# Side-chain substitutions in a minibinder against a Mor family protein

The target is a Providencia protein of the Mor transcription activator family.

Target sequence: MEQAQNTANRNAIDKLPPIVHELIDVIGMRETESLIEVCGGLSVKIPMESYHNNPRLSAIEGCIGYEAMEKLMFYFGGDIIYIPRNSMALKSLRNERFLSDFMALINEGLSMRMAYIKLCPVYGHSDRWAQNLIEKNRHRLNLPTKAAKQSKVKQVALA

Starting minibinder: SREERRAELQEDIRSYGRRVRDYFRLIRGEKARSGDTPTSRAYEAVLEAVEARLRELKRQLAAV

Predicted structure:
Amino acid sequence: MEQAQNTANRNAIDKLPPIVHELIDVIGMRETESLIEVCGGLSVKIPMESYHNNPRLSAIEGCIGYEAMEKLMFYFGGDIIYIPRNSMALKSLRNERFLSDFMALINEGLSMRMAYIKLCPVYGHSDRWAQNLIEKNRHRLNLPTKAAKQSKVKQVALA
Amino acid sequence: SREERRAELQEDIRSYGRRVRDYFRLIRGEKARSGDTPTSRAYEAVLEAVEARLRELKRQLAAV
């Protein structure tokens, strides 16, 4: 059951249009989600140099930020790119990446609160969003219980 | 002419931008299949060189 769900998620992610992966490579996950939200279904010409009086490009810079816009112009400058419509596959990819990163931090010994502090800004989501995502997926996560955490602390203290 | 130089630089910049994105894809695929390998490291070395050339071309365009 767990392997079948992981396989289904991987298959959905593998069907993402190639331009989505290229965008994530260049500007990042949060920034790509923002770009798709603003411009999904549109073709956008990426300027090679500076731009002036362009409401669409200004809106894009506003949502992805200056650094990401500079990267977009550096790597895609002069090209017309089609921004795919938003999809469940993209949300699945974001969710799976978050869960993987979260569990890696927990396994390194961070508390859940510290893991949220580190990851939520990177993903551009609230602690509440993160808590809800973890609770929805708790059945397939190997989270330490309160009793296990207390035992681990006790062992460290005796050493 | 100045306009011809600009057009040549712009075409080169577009071409190198596409090459960079191709190398991102090749690196991503190799790491997904095999992790960090001599092949992925070779692609990364080429990516660095292509990025450096792209930066120089953009500098030259700005100077025209």
């Amino acid at each position: 059951m767990e392997q079948a769900q992981n396989t289904a998620n991987r298959n959905a992610i593998d069907k993402l249009p190639p331009i989505v992966h290229e965008l994530i490579d260049v500007i990042g996950m949060r920034e790509t989600e923002s770009l798709i939200e603003v411009c999904g279904g549109l073709s956008v010409k990426i300027p090679m140099e500076s731009y002036h009086n362009n409401p669409r490009l200004s809106a894009i810079e506003g949502c992805i930020g200056y650094e990401a816009m500079e990267k977009l112009m550096f790597y895609f400058g002069g090209d017309i790119i089609y921004i795919p419509r938003n999809s469940m596959a993209l949300k699945s990819l974001r969710n799976e990446r978050f869960l993987s990163d979260f569990m890696a931090l927990i396994n390194e010994g961070l508390s859940m609160r510290m893991a949220y502090i580190k990851l939520c800004p990177v993903y551009g989501h609230s602690d509440r969003w993160a808590q809800n995502l973890i609770e929805k997926n708790r059945h397939r996560l190997n989270l330490p219980t309160k009793a296990a955490k207390q035992s681990k602390v006790k062992q460290v203290a005796l050493a | 002419s100045r306009e011809e130089r600009r057009a040549e630089l712009q075409e080169d910049i577009r071409s190198y931008g596409r090459r960079v994105r191709d190398y991102f894809r090749l690196i991503r695929g190799e790491k997904a299949r095999s992790g960090d390998t001599p092949t992925s490291r070779a692609y990364e070395a080429v990516l660095e060189a292509v990025e450096a050339r792209l930066r120089e071309l953009k500098r030259q365009l700005a100077a025209v």

All structures and binding effects here come from computation, not from measurement.

## 1. Phe24 to Arg

Each candidate is compared with the reference, the best design so far, which at first is the starting minibinder. Changing Phe24 to Arg in the binder's first helix is predicted to impair binding severely. The phenylalanine ring rests against the target's Asp25, Val26 and Tyr75, whereas the arginine variant cannot be placed reliably on the target. A flexible, charged side chain is probably a poor match for this largely nonpolar patch.

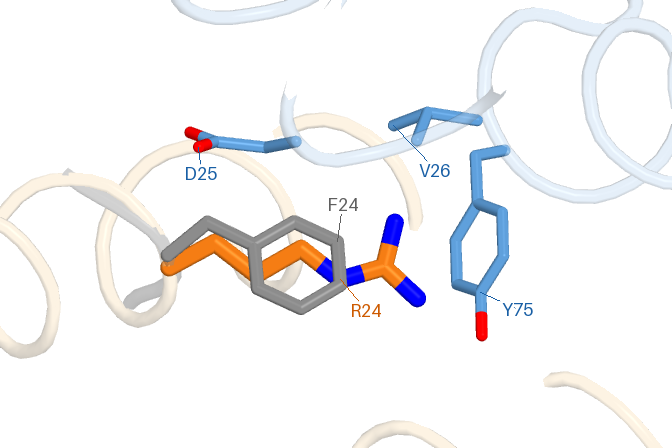
Phe24 to Arg laid onto the reference pose, with the old side chain in gray, the new one in orange, and target residues Asp25, Val26 and Tyr75 in blue. The close-ups each come from a single predicted structure, whose polar contacts are dashed; a bond that most other predictions lack is treated as absent in the text.

## 2. Arg21 to Gln

With Arg21 to Gln, also in the first helix, predicted affinity falls sharply. The arginine forms salt bridges with the target's Glu22 and Asp79, hydrogen bonds to the backbone of its Tyr75 and lies against its Phe76. With glutamine, no dependable binding arrangement emerges. Being shorter and neutral, it likely cannot link these acidic residues as arginine does.

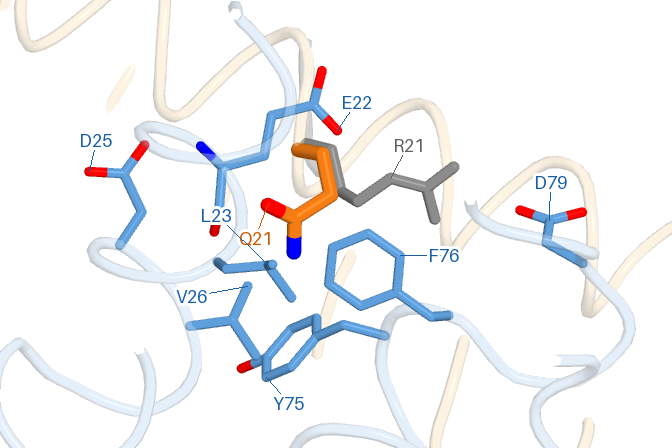
Arg21 to Gln laid onto the reference pose, among target residues including Glu22, Tyr75, Phe76 and Asp79.

## 3. Arg28 to Lys

Further along the first helix, Arg28 to Lys lowers predicted affinity. Arg28 leans on the target's His21 and makes a salt bridge with its Asp25; with lysine, the binder's placement becomes uncertain. Since the positive charge is preserved, the result suggests that arginine's flat, hydrogen-bonding guanidinium group matters too.

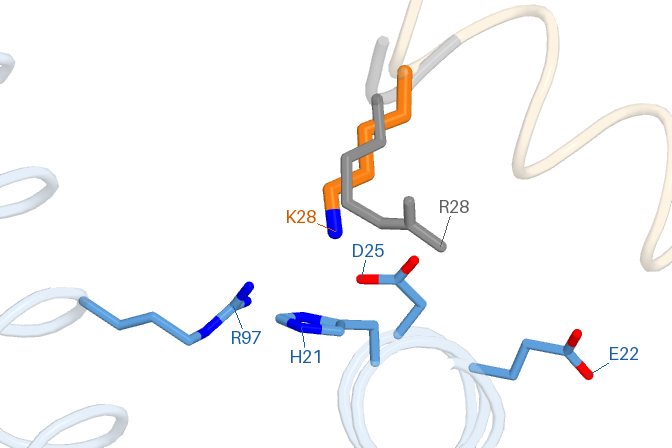
Arg28 to Lys, with target residues His21, Glu22, Asp25 and Arg97.

## 4. Tyr16 to Ala

The substitution Tyr16 to Ala is predicted to improve binding, and this candidate becomes the reference. Neither side chain keeps up a contact with the target, so the interface does not explain the gain. Alanine favors helices and may steady the binder's first helix, though that is only an inference.

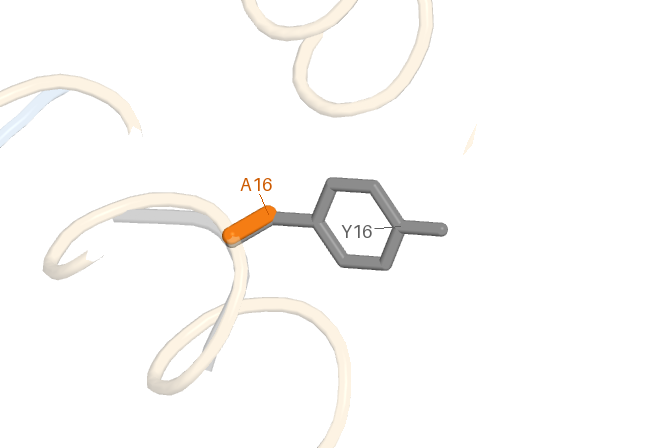
Tyr16 to Ala, with no target residue near enough to draw.

## 5. Arg28 to Leu

Predicted affinity is far lower when the new reference takes Arg28 to Leu. In place of arginine's contacts with the target's His21 and Asp25, there is no trustworthy model of the complex. Leucine offers neither a charge nor side-chain hydrogen bonds, which plausibly makes it an even poorer partner for aspartate than lysine.

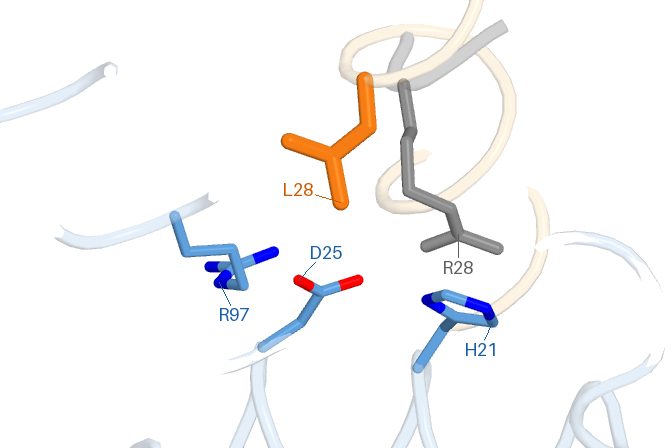
Arg28 to Leu, with target residues His21, Asp25 and Arg97.

## 6. Gln10 to Ile

Gln10 to Ile, early in the first helix, leaves predicted affinity about the same, so Gln10 stays. Both side chains touch the target's Met48. Nearby, the binder's Arg14 leaves Met48 and gains a hydrogen bond to the backbone of target Gly78 and a salt bridge with target Asp79. Isoleucine is a natural neighbor for methionine, but glutamine's methylene groups may already serve well enough.

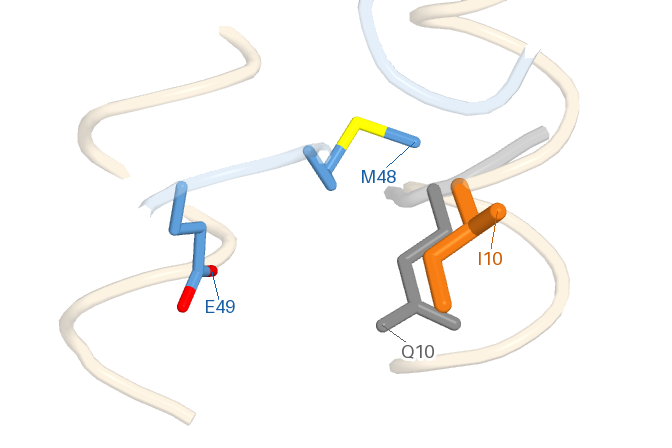
Gln10 to Ile beside the target's Met48 and Glu49.

## 7. Arg55 to Pro

In the binder's second helix, Arg55 to Pro is predicted to impair binding. Proline keeps arginine's contact with the target's Phe74, but the target's Tyr75 gains a contact with binder Leu54 and loses its contact with binder Phe24. Proline lacks the backbone hydrogen that a helix needs, so it may distort this one and shift the fit around Tyr75.

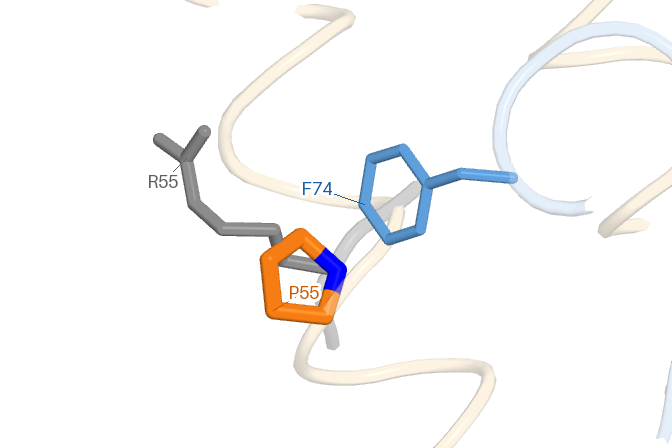
Arg55 to Pro near the target's Phe74, with the old binder laid onto the new pose.

## 8. Val46 to Asn

Predicted affinity rises with Val46 to Asn, which joins Ala16 in the reference. This second-helix position has no lasting contact with the target as either valine or asparagine. The swap from a branched, nonpolar side chain to a polar one may act through the binder's own structure, but the contacts offer no explanation.

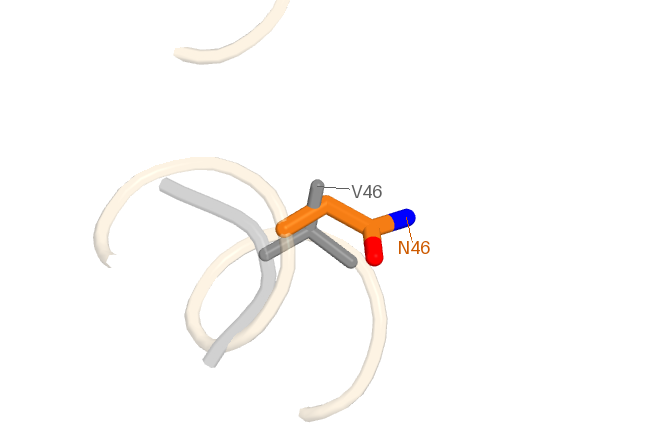
Val46 to Asn, with no target residue within drawing range.

## 9. Leu54 to Tyr

Changing Leu54 to Tyr in the second helix makes predicted affinity fall steeply. Leucine sits against the target's Phe74. Tyrosine retains that contact and adds hydrogen bonds to the backbone of target Met73 and Phe74, while the binder's Lys58 loses touch with Phe74. The larger ring may crowd its neighbor, and the new bonds may not repay the cost of stripping water from a hydroxyl group.

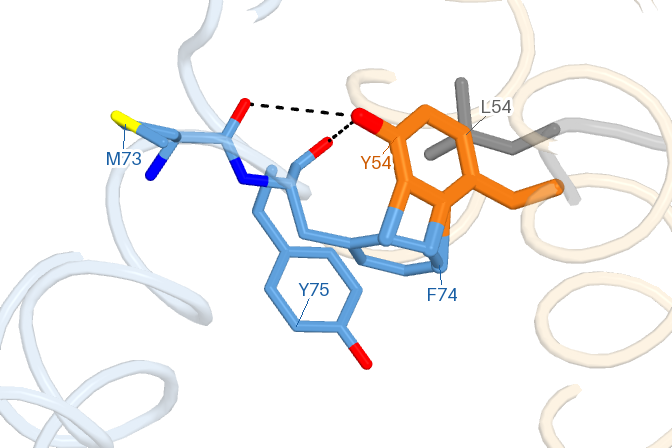
Leu54 to Tyr, with target residues Met73, Phe74 and Tyr75.

## 10. Arg33 to Glu

The charge reversal Arg33 to Glu has essentially no effect on predicted affinity and is not kept. Neither residue engages the target persistently from this spot late in the first helix, which probably explains why either charge is tolerated.

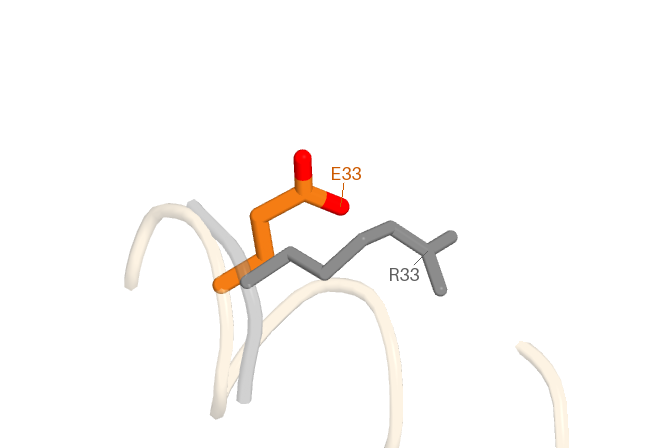
Arg33 to Glu, with no target residue close enough to show.

## 11. Leu61 to Lys

The candidate carrying Leu61 to Lys, near the end of the second helix, has lower predicted affinity. Leucine nestles against the target's Met48 and Glu49. Lysine trades that packing for a salt bridge with Glu49, and the binder's Arg6 loses its own bridge to the same residue. The new ion pair thus seems merely to replace an existing one, at the cost of nonpolar contact.

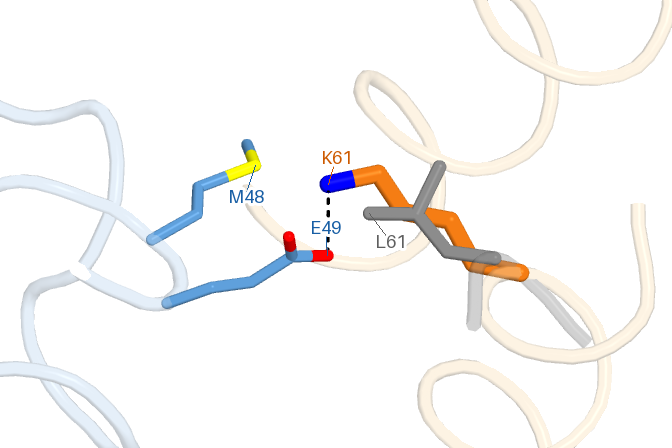
Leu61 to Lys beside the target's Met48 and Glu49.

## 12. Arg14 to Gln

Predicted affinity holds about level with Arg14 to Gln, and the reference is unchanged. In the reference, this first-helix arginine lies against the target's Gly78. Glutamine does too, while also touching target Met48 and hydrogen bonding to the Gly78 backbone and to target Asp79. Such bonds may gain little over those the same groups would make with water.

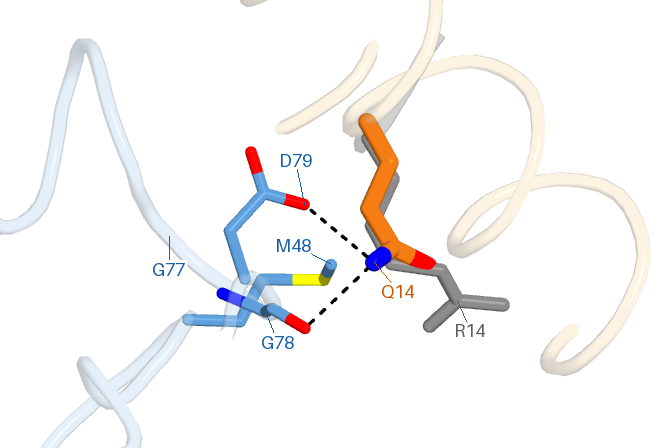
Arg14 to Gln, with target residues Met48, Gly77, Gly78 and Asp79.

## 13. Arg18 to His

One helical turn along, Arg18 to His is predicted to leave binding much as it is, so Arg18 remains. Its salt bridge with the target's Asp79 gives way to a hydrogen bond and close contact from histidine. The binder's Arg14 meanwhile picks up a salt bridge with Asp79, which may compensate.

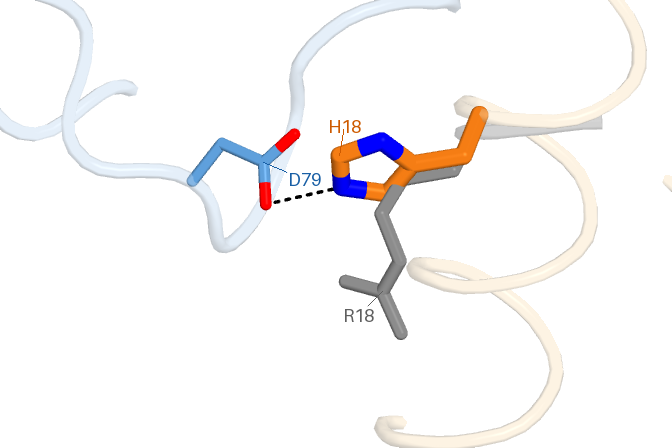
Arg18 to His next to the target's Asp79.

## 14. Arg28 to Asn

Arg28 to Asn is predicted to impair binding greatly. Asparagine hydrogen bonds to the target's Asp25, but the salt bridge and the contact with target His21 are gone, and binder Phe24 parts from target Tyr75. Together with the lysine and leucine candidates, this suggests that the position depends on arginine's combination of charge, reach and shape.

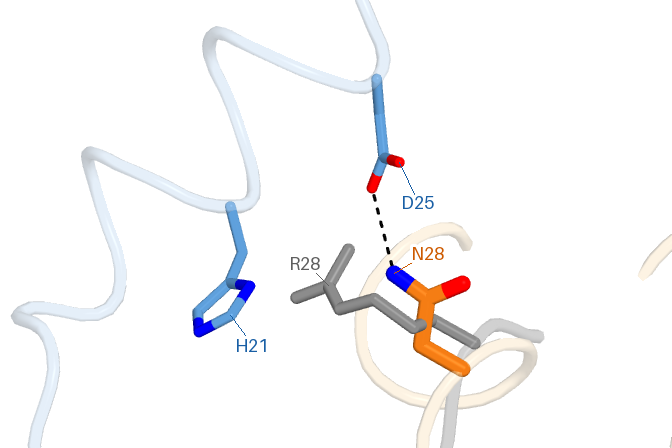
Arg28 to Asn, with target residues His21 and Asp25.

## 15. Val20 to Ala

With Val20 to Ala, predicted affinity is higher, and the substitution enters the reference alongside Ala16 and Asn46. Like valine, alanine meets the target's Tyr75 from the first helix, and the binder's Glu51 now also reaches target Phe74. The smaller, helix-favoring residue may let the binder settle more snugly against these aromatic rings.

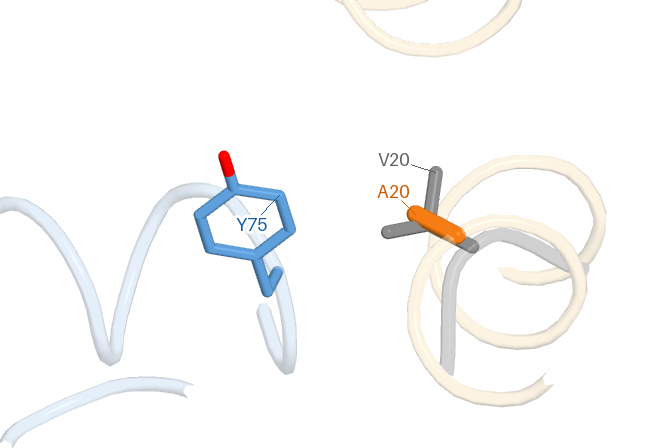
Val20 to Ala next to the target's Tyr75.

## 16. Arg25 to Lys

Changing Arg25 to Lys makes no appreciable difference to predicted affinity, and the reference keeps arginine. Either first-helix side chain only grazes the target's Asp25. The binder's Arg21 loses its packing against target Glu22 but retains the salt bridge. A swap that preserves charge at the rim of the interface probably disturbs little.

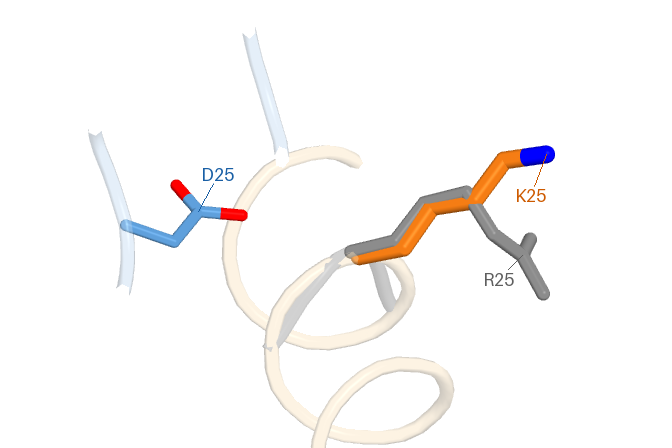
Arg25 to Lys near the target's Asp25.

## 17. Ile13 to Tyr

Ile13 to Tyr, in the first helix, gives roughly unchanged predicted affinity and is not carried forward. Tyrosine preserves isoleucine's contact with the target's Met48, reaches its Gly77 and hydrogen bonds to the backbone of its Phe74. Binder Arg14 also comes up against target Asp79. However, target Glu49 loses its salt bridge with binder Arg6 and its contact with binder Leu61, and binder Arg28 leaves target His21. The gains and losses appear to cancel.

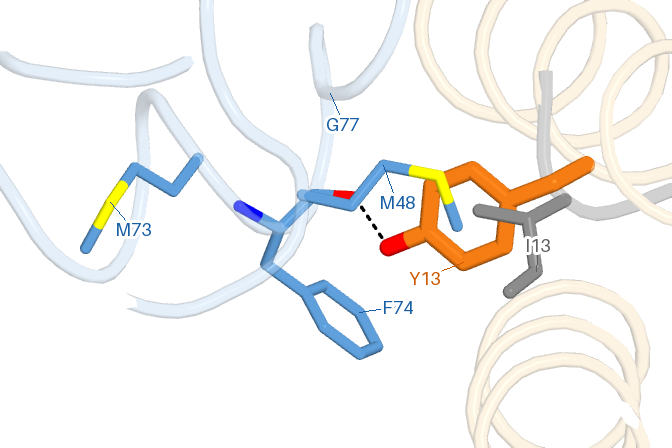
Ile13 to Tyr, with target residues Met48, Met73, Phe74 and Gly77.

## The resulting design

The best design in the series combines Tyr16 to Ala, Val20 to Ala and Val46 to Asn. Its predicted affinity is far higher than the starting minibinder's, and its interface is modelled with confidence.

Final sequence: SREERRAELQEDIRSAGRRARDYFRLIRGEKARSGDTPTSRAYEANLEAVEARLRELKRQLAAV

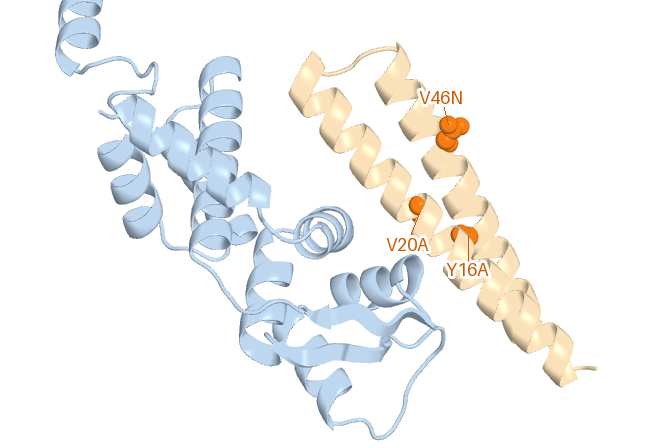
The whole final complex, with the target in pale blue, the binder in pale orange and the side chains that differ from the start as orange spheres.

## What this target wants from a binder

The predictions favor a first helix that presents Arg21, Phe24 and Arg28. Arg21 spans the target's acidic Glu22 and Asp79, Phe24 lays a nonpolar ring against its Val26 and Tyr75, and Arg28 pairs with its Asp25 beside His21. Every replacement tried at these binder positions lowers predicted affinity, even lysine at 28.

Around the target's Phe74 and Tyr75, modestly sized nonpolar side chains fare best among those tried: alanine over valine at binder position 20, and leucine over tyrosine at 54. Leucine is also preferred to lysine at binder position 61, beside target Met48. The binder's Arg6, Glu51 and Lys58 add polar contacts, though no candidate tests them directly. Away from the interface, Ala16 and Asn46 are favored for reasons the contacts do not reveal, while binder positions 10, 13, 14, 18, 25 and 33 each tolerate the one alternative tried.

The predictions argue against proline at binder position 55, against a charged replacement for Phe24 or Leu61, and against giving up established packing for the sake of an extra hydrogen bond or salt bridge.